Student: The target is the tellurite resistance protein TerB from Flavobacteriaceae: MKNKQDSTTLFYQNLGELFYAIANADGVVEATEIETLKMVVKQAWSHSNNANIIVAMFDWLHDTKAHEAEVCFDNFLSYMTTNKVLFTPKTKALVLQTANAIASRFSGRNKSELILLAKLDIELKKI

The starting minibinder is: MSAIEKFAKEQLSEEEFRGFKPFFKDIWEEAKREGKDIIEEDFLEFMGRKFLEYAREKRRAAQ

Co-folded model of the target and the binder:
Amino acid sequence: MKNKQDSTTLFYQNLGELFYAIANADGVVEATEIETLKMVVKQAWSHSNNANIIVAMFDWLHDTKAHEAEVCFDNFLSYMTTNKVLFTPKTKALVLQTANAIASRFSGRNKSELILLAKLDIELKKI
Amino acid sequence: MSAIEKFAKEQLSEEEFRGFKPFFKDIWEEAKREGKDIIEEDFLEFMGRKFLEYAREKRRAAQ
């Protein structure tokens, strides 16, 4: 599988890691919230025709019940830093919009979510 | 603290600021413990925007 992935697939898989990390920063995600999250992602990224890759990666991480939200977040930041040219101003805005929409579904007062959102916002401004 | 006081004078009611200040301090201390390498001024800017969005939403809901 890894030997046949192209850069486009990796980009959307890394978005899946990011959105999983935010959704799971410190809590259990309710089943109804998972469906809302998938709809948010599909609507925001539908123009790319690759939204299904994001959702598939999110589902994989969620199904394995990995409690490594911080690792997934750090993986995304490392990918972003290594692949800066892929993060155009439009892409950055869409990433932030999607991340904020996910966090809003999970209360907006979760300290772990807010810290991750802050770090994402700050790091995107640096590249 | 002067950055948070400046934000409050420009954007928040007194009641909103009373709620924001201790919440910001609590979460900022946690962010420092997590080692995310975040500059306090950048964090305040982000948190201020989020809190203002929240306060505006509550004002609309109350009317």

Where do they meet?

Tutor: The structures and the effect of each swap are computed predictions, not measurements. The binder's second and third helices and their connecting loop cover a helical stretch of TerB. Binder Phe23, Ile27, Phe43, Phe46 and Met47 meet a hydrophobic patch formed by target Leu114, Ile115, Leu117 and Ala118. Around it, binder Asp26, Lys36 and Arg49 form salt bridges with target Lys111, Glu70 and Asp121, respectively.

Student: Quick check on E34S, in the binder's second helix: gain, loss, or wash?

Tutor: A predicted gain, so this becomes the current lead. Glu34 only grazes target Glu70, Ser112 and Ile115, and serine just brushes Ile115. Binder Lys36 gains packing against target Leu116 and Lys119, so the shorter side chain may let the loop settle.

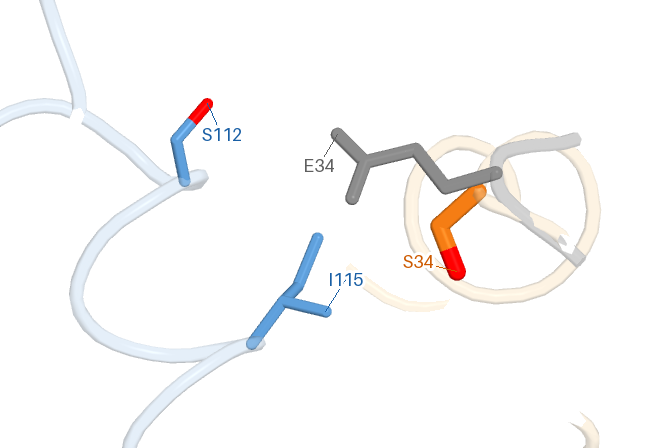
E34S beside target Ser112 and Ile115, with the old side chain gray, the new one orange and target residues blue. Dashes in these pictures mark polar contacts in a single prediction; a bond that most other predictions lack is treated as absent in the text.

Student: Evaluate S34R: better binder, worse, or equivalent?

Tutor: Worse, as modelled. Arginine hydrogen-bonds to target Ser112, but binder Ile27 loses target Leu114, Lys36 loses Leu116, and Glu30 loses its salt bridge to Lys111. The new bond apparently cannot repay those losses, and Ser34 stays.

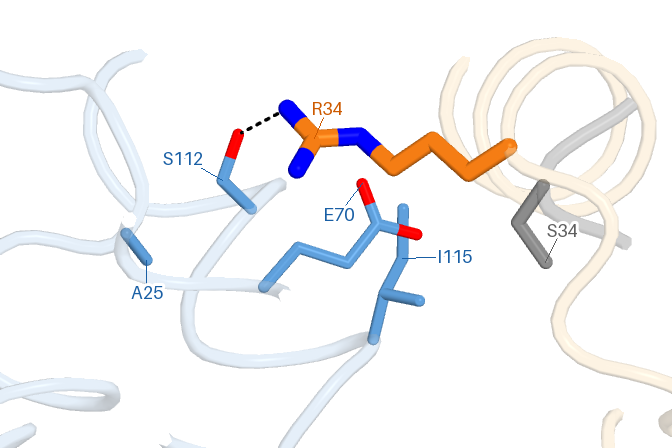
S34R near target Ala25, Glu70, Ser112 and Ile115.

Student: Suppose E30M is introduced. What happens to binding?

Tutor: It is predicted to weaken sharply. Glu30, in the second helix, lies against target Ile115 and pairs with Lys111. Methionine cannot supply that charge, which may matter, but the variant has no reliable placement to inspect.

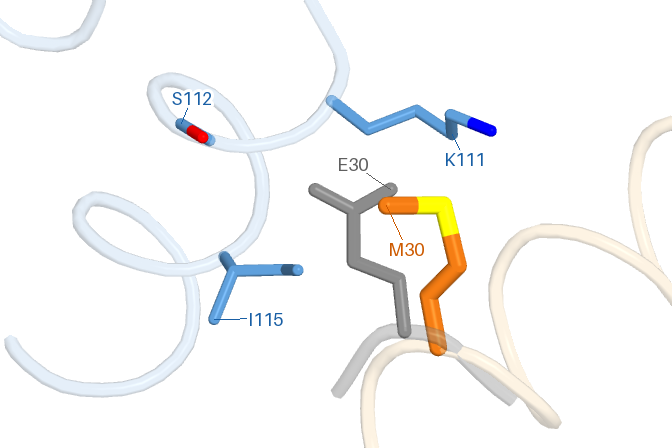
E30M overlaid on the earlier pose, with target Lys111, Ser112 and Ile115.

Student: Choose one label for I27F with K50Y: beneficial, detrimental, or neutral.

Tutor: Strongly detrimental in the prediction. Binder Ile27 fits against target Lys111, Leu114 and Ile115, while Lys50 hydrogen-bonds to target Asn100 and touches Phe106. The rings may be too bulky, but the docking becomes uncertain and neither swap can be blamed alone.

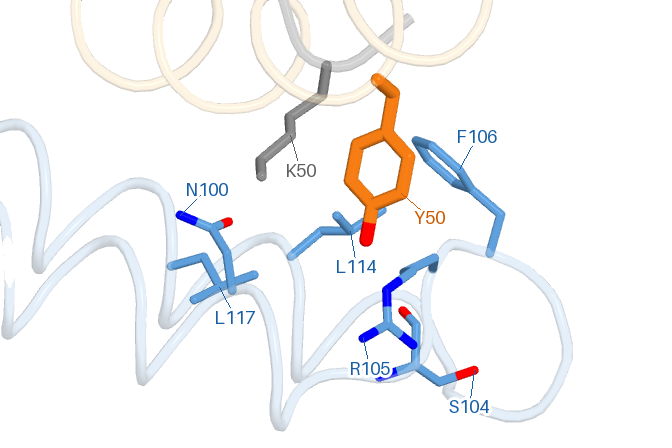
K50Y overlaid on the earlier pose, near target Asn100, Phe106 and Leu114.

Student: Would F43I with F46Y be worth keeping?

Tutor: No, expected binding falls steeply. In the third helix, Phe43 covers target Ile115 and Ala118, and Phe46 covers Leu117, Ala118 and Asp121. Removing one ring and adding a hydroxyl to the other may spoil that fit; no convincing complex emerges.

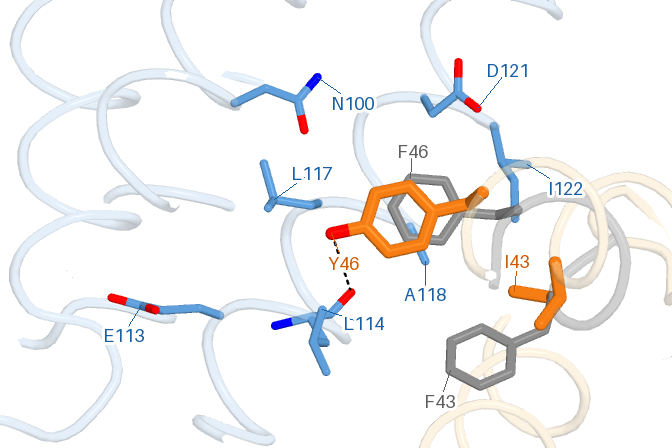
F43I and F46Y near target Leu114, Leu117, Ala118 and Asp121.

Student: I27M with Y54G: gain, loss, or wash?

Tutor: A predicted wash, so the current lead stands. Methionine reaches the same target residues as Ile27, suggesting that a flexible hydrophobic chain can substitute. Glycine gives up Tyr54's contact with target Phe106. Binder Glu30's salt bridge and Phe43's contact with target Ile115 also go, at no evident net cost.

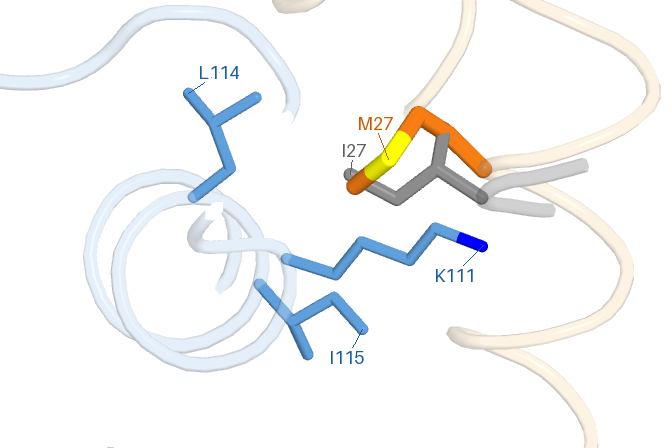
I27M against target Lys111, Leu114 and Ile115.

Student: Is the binder better, worse, or equivalent with K36Y and E40H?

Tutor: Far worse by prediction, with no dependable binding position. In the loop, Lys36 pairs with target Glu70, rests on Leu116 and Lys119, and makes a backbone hydrogen bond to Lys119. Binder Glu40 has no steady contact, so losing the lysine is the likelier cause, though this step does not isolate it.

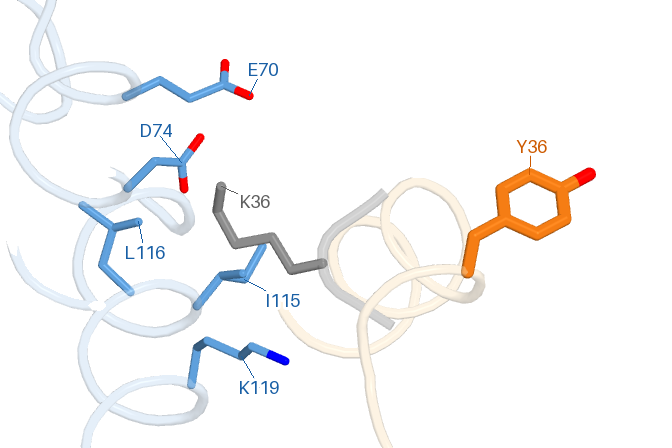
K36Y overlaid on the earlier pose, near target Glu70, Leu116 and Lys119.

Student: What happens if I38F and Y54E go in together?

Tutor: Predicted binding improves, and both join the current lead. In the loop, Ile38 touches only target Lys119, whereas phenylalanine also reaches Ile115, Ala118 and Ile122. Binder Lys36 gains Ile115 too, and Glu54 keeps tyrosine's contact with target Phe106. Broader hydrophobic coverage is a plausible reason, although either swap could contribute.

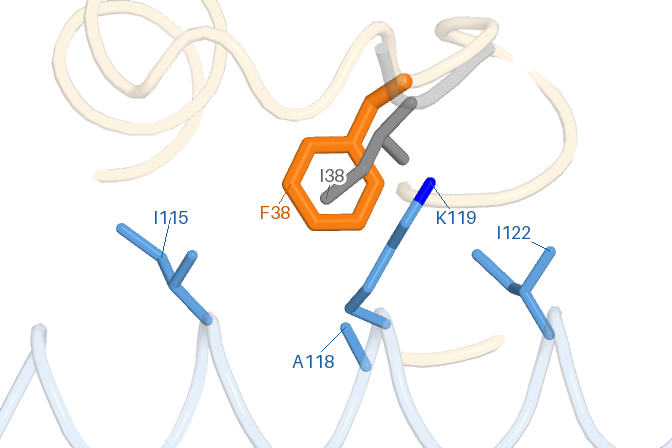
I38F with target Ile115, Ala118, Lys119 and Ile122.

Student: Which label fits F23Y: beneficial, detrimental, or neutral?

Tutor: Highly detrimental, as computed. Binder Phe23 touches target Phe106, Arg109 and Leu114; tyrosine keeps only Leu114. The binder shifts, losing Glu30's salt bridge and Phe43's contact with target Ile115. The site seems to accommodate the added hydroxyl poorly.

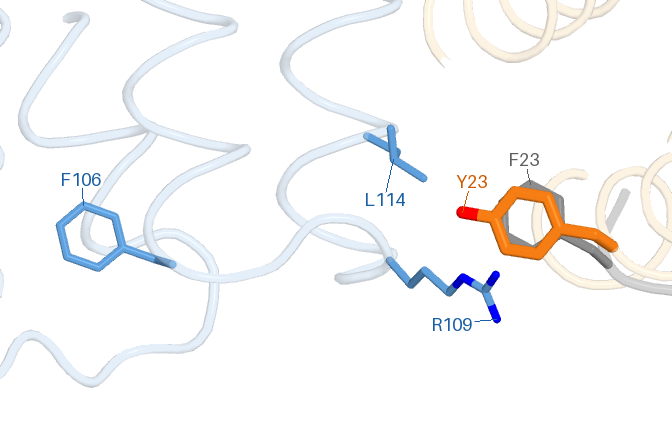
F23Y beside target Phe106, Arg109 and Leu114.

Student: If D26P and F51D were adopted, would they be worth keeping?

Tutor: No, modelled binding drops greatly and the placement is unresolved. Proline removes Asp26's salt bridge to target Lys111 and tends to break helices. Binder Phe51 only skims target Phe106, but a charge there could disturb the binder's own packing.

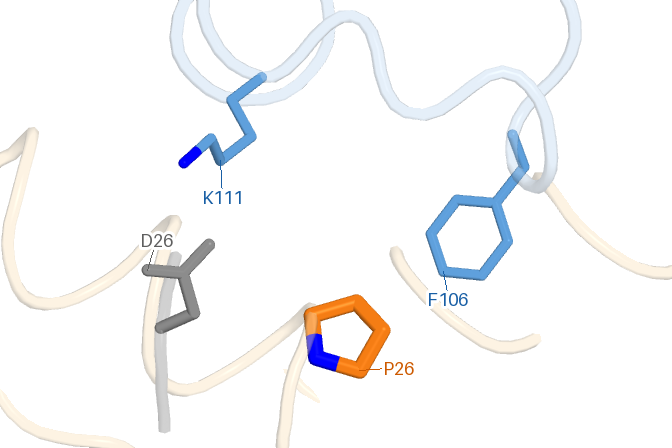
D26P overlaid on the earlier pose, with target Phe106 and Lys111.

Student: Quick check on F46R with E54Q: gain, loss, or wash?

Tutor: A large predicted loss, without a trustworthy complex. Binder Glu54 touches target Phe106, and glutamine is similar in shape. Suspicion falls more on replacing Phe46, since that brings a charge to the hydrophobic surface of target Leu117 and Ala118, even with Asp121 nearby.

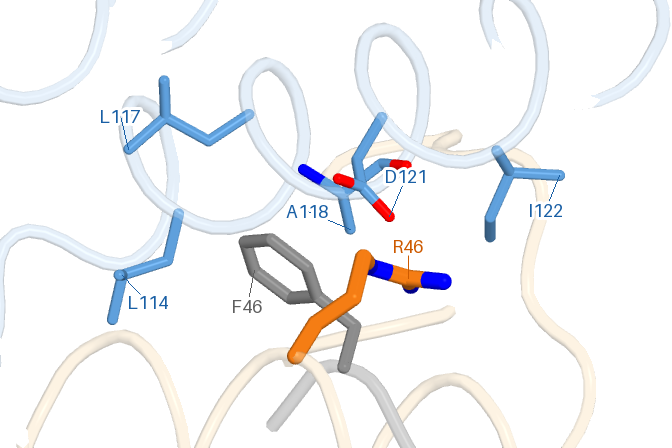
F46R overlaid on the earlier pose, near target Leu117, Ala118 and Asp121.

Student: Evaluate D26Y with S34W: better, worse, or equivalent?

Tutor: Much worse, the prediction says. Tyrosine trades the salt bridge with target Lys111 for a hydrogen bond and packing. Tryptophan covers target Glu70, Ser112, Ile115 and Leu116, far more than serine does, but binder Lys36 loses Ile115 and Lys119. The added bulk may displace more useful interactions.

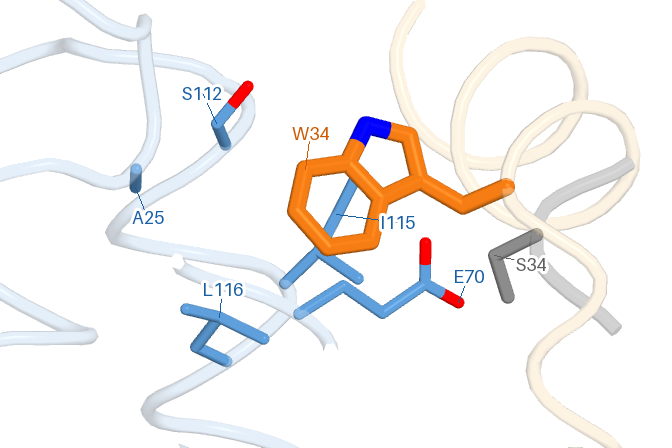
S34W among target Glu70, Ser112, Ile115 and Leu116.

Student: Suppose the next step introduces A8L and S34E. What happens?

Tutor: Binding is expected to improve, and both carry forward. The restored Glu34 hydrogen-bonds to target Ser112, while position 8, in the first helix, has no steady target contact before or after. Yet binder Glu30 loses its salt bridge, Lys36 loses target Lys119, and Arg33 approaches the like charge of target Lys111. The contacts do not readily explain the gain. Since serine beats glutamate earlier, Leu8 or the altered surroundings may matter.

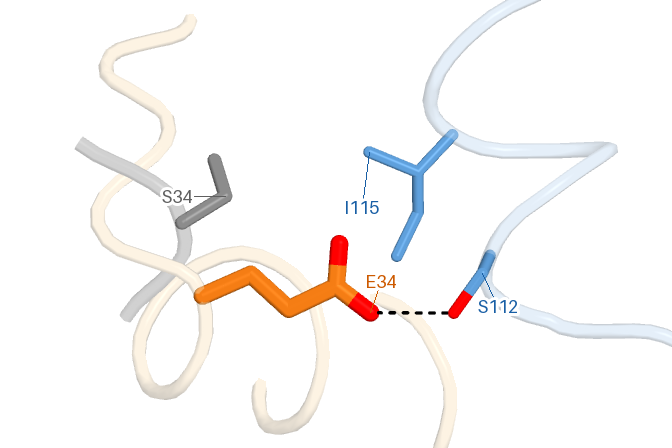
S34E beside target Ser112 and Ile115.

Student: Choose a label for F43H: beneficial, detrimental, or neutral.

Tutor: Severely detrimental to predicted binding. Binder Phe43 sits on target Ala118, and with histidine the binder finds no clear seat. A smaller, more polar ring probably suits this hydrophobic spot poorly.

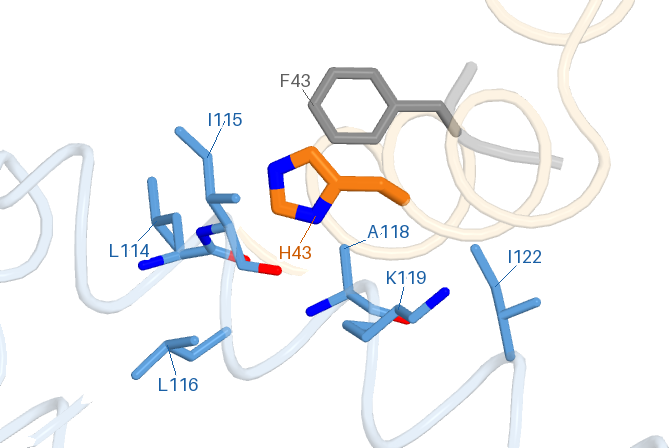
F43H overlaid on the earlier pose, near target Leu114, Ile115 and Ala118.

Student: Is E34Q with E54G worth adopting?

Tutor: Not especially; computed binding barely changes, and the current lead stays. Glutamine keeps the hydrogen bond to target Ser112, which needs no charge. Binder Glu54 has no steady target contact in this design, and neither does glycine.

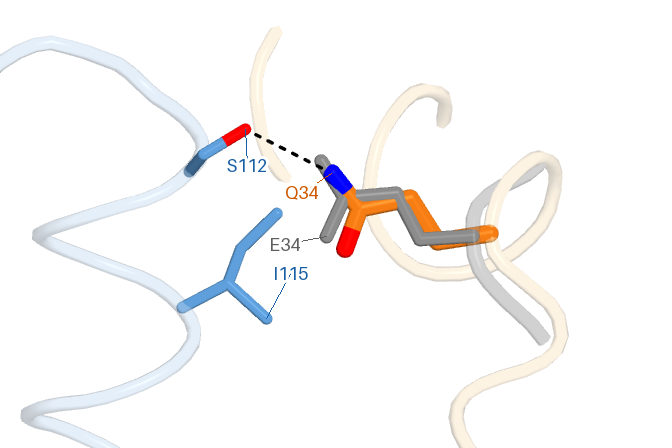
E34Q beside target Ser112 and Ile115.

Student: I27T with F38I: gain, loss, or wash?

Tutor: A predicted loss. Threonine keeps target Lys111 and Ile115 but misses Leu114, and Ile38 retreats to Lys119 alone. Binder Asp26's salt bridge and Glu34's hydrogen bond also disappear. New backbone hydrogen bonds from the loop to target Lys119 apparently do not compensate.

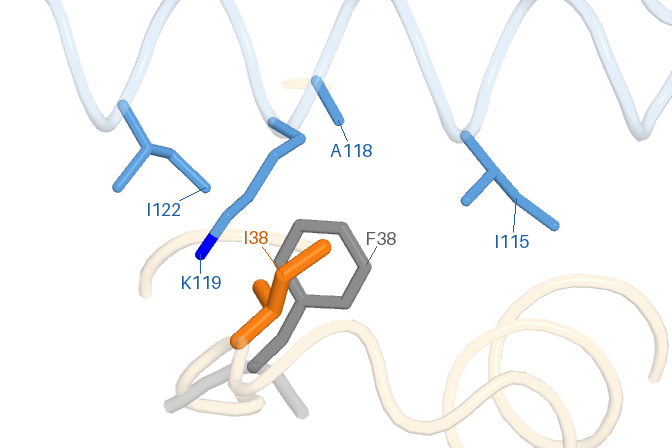
F38I with target Ile115, Ala118, Lys119 and Ile122.

Student: Do M47W and R49E make a better, worse, or equivalent binder?

Tutor: A far worse one, as modelled. In the third helix, tryptophan keeps Met47's contact with target Leu114 and adds Ala118, but binder Phe23 loses Leu114 and Ile27 loses target Lys111. Glu49 forfeits arginine's salt bridge to target Asp121. Crowding, the reversed charge, or both could be responsible.

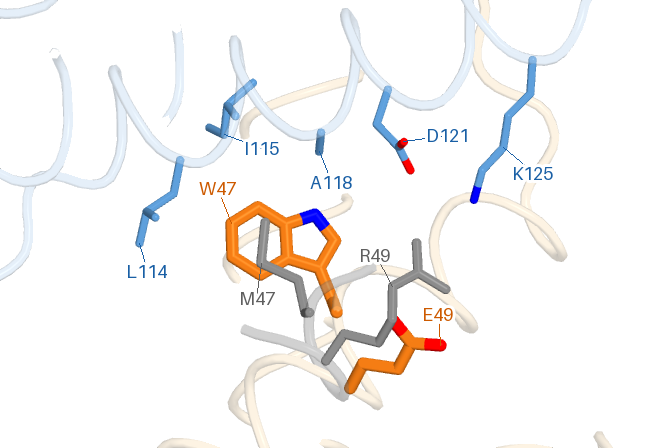
M47W and R49E near target Leu114, Ala118, Asp121 and Lys125.

Student: What would R33P with D42L do to binding?

Tutor: It is predicted to weaken greatly, leaving the binder's position uncertain. Proline removes Arg33's charge near target Lys111 but may distort the second helix. Binder Asp42 touches target Ile122, seemingly a reasonable partner for leucine, but that swap's own effect cannot be separated.

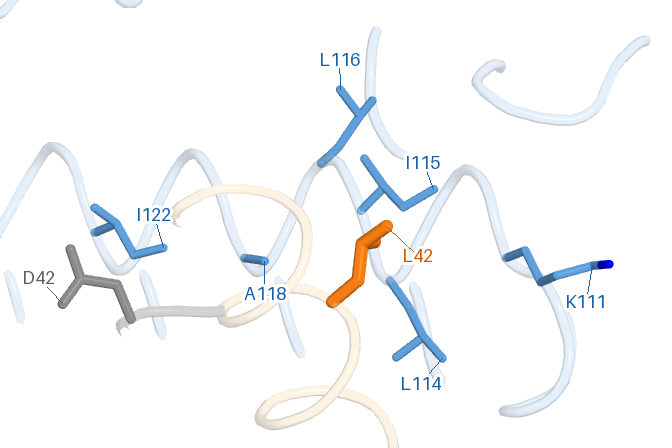
D42L overlaid on the earlier pose, with target Ile115, Ala118 and Ile122.

Student: Which design ranks best overall?

Tutor: The one carrying A8L, I38F and Y54E, with position 34 back at glutamate. Its predicted binding is far better than the start's, and its interface is modelled with confidence.

Its sequence is: MSAIEKFLKEQLSEEEFRGFKPFFKDIWEEAKREGKDFIEEDFLEFMGRKFLEEAREKRRAAQ

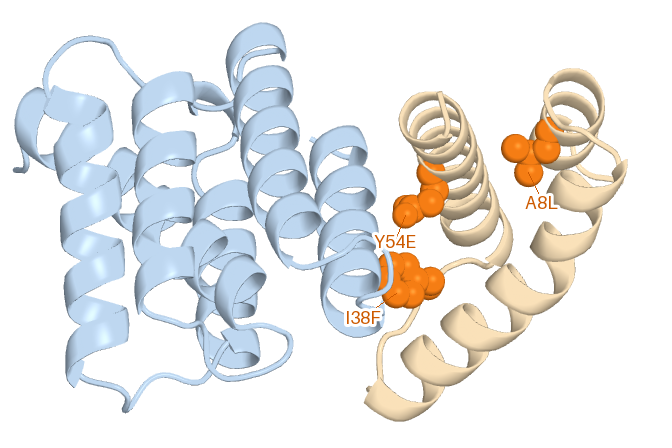
The final complex, with the target pale blue, the binder pale orange and side chains differing from the start as orange spheres.

Student: So what does this target want from a binder?

Tutor: The predictions favor close hydrophobic coverage of target Leu114, Ile115, Leu117, Ala118 and Ile122. That means phenylalanines at binder positions 23, 38, 43 and 46, isoleucine or perhaps methionine at 27, and methionine at 47. The evidence is cleanest for Phe23 and Phe43, each changed alone.

Around that patch, they favor keeping binder Asp26 and Glu30 near target Lys111, Lys36 by target Glu70, Arg49 by target Asp121, and Lys50 by target Asn100, though most of this rests on paired swaps. Binder position 34 accepts serine, glutamate or glutamine, depending on context, and 54 appears tolerant.

They disfavor added polarity on the central rings, bulky residues at 34, and probably proline in the second helix. Extra contacts at one position are a poor guide when its neighbors lose theirs.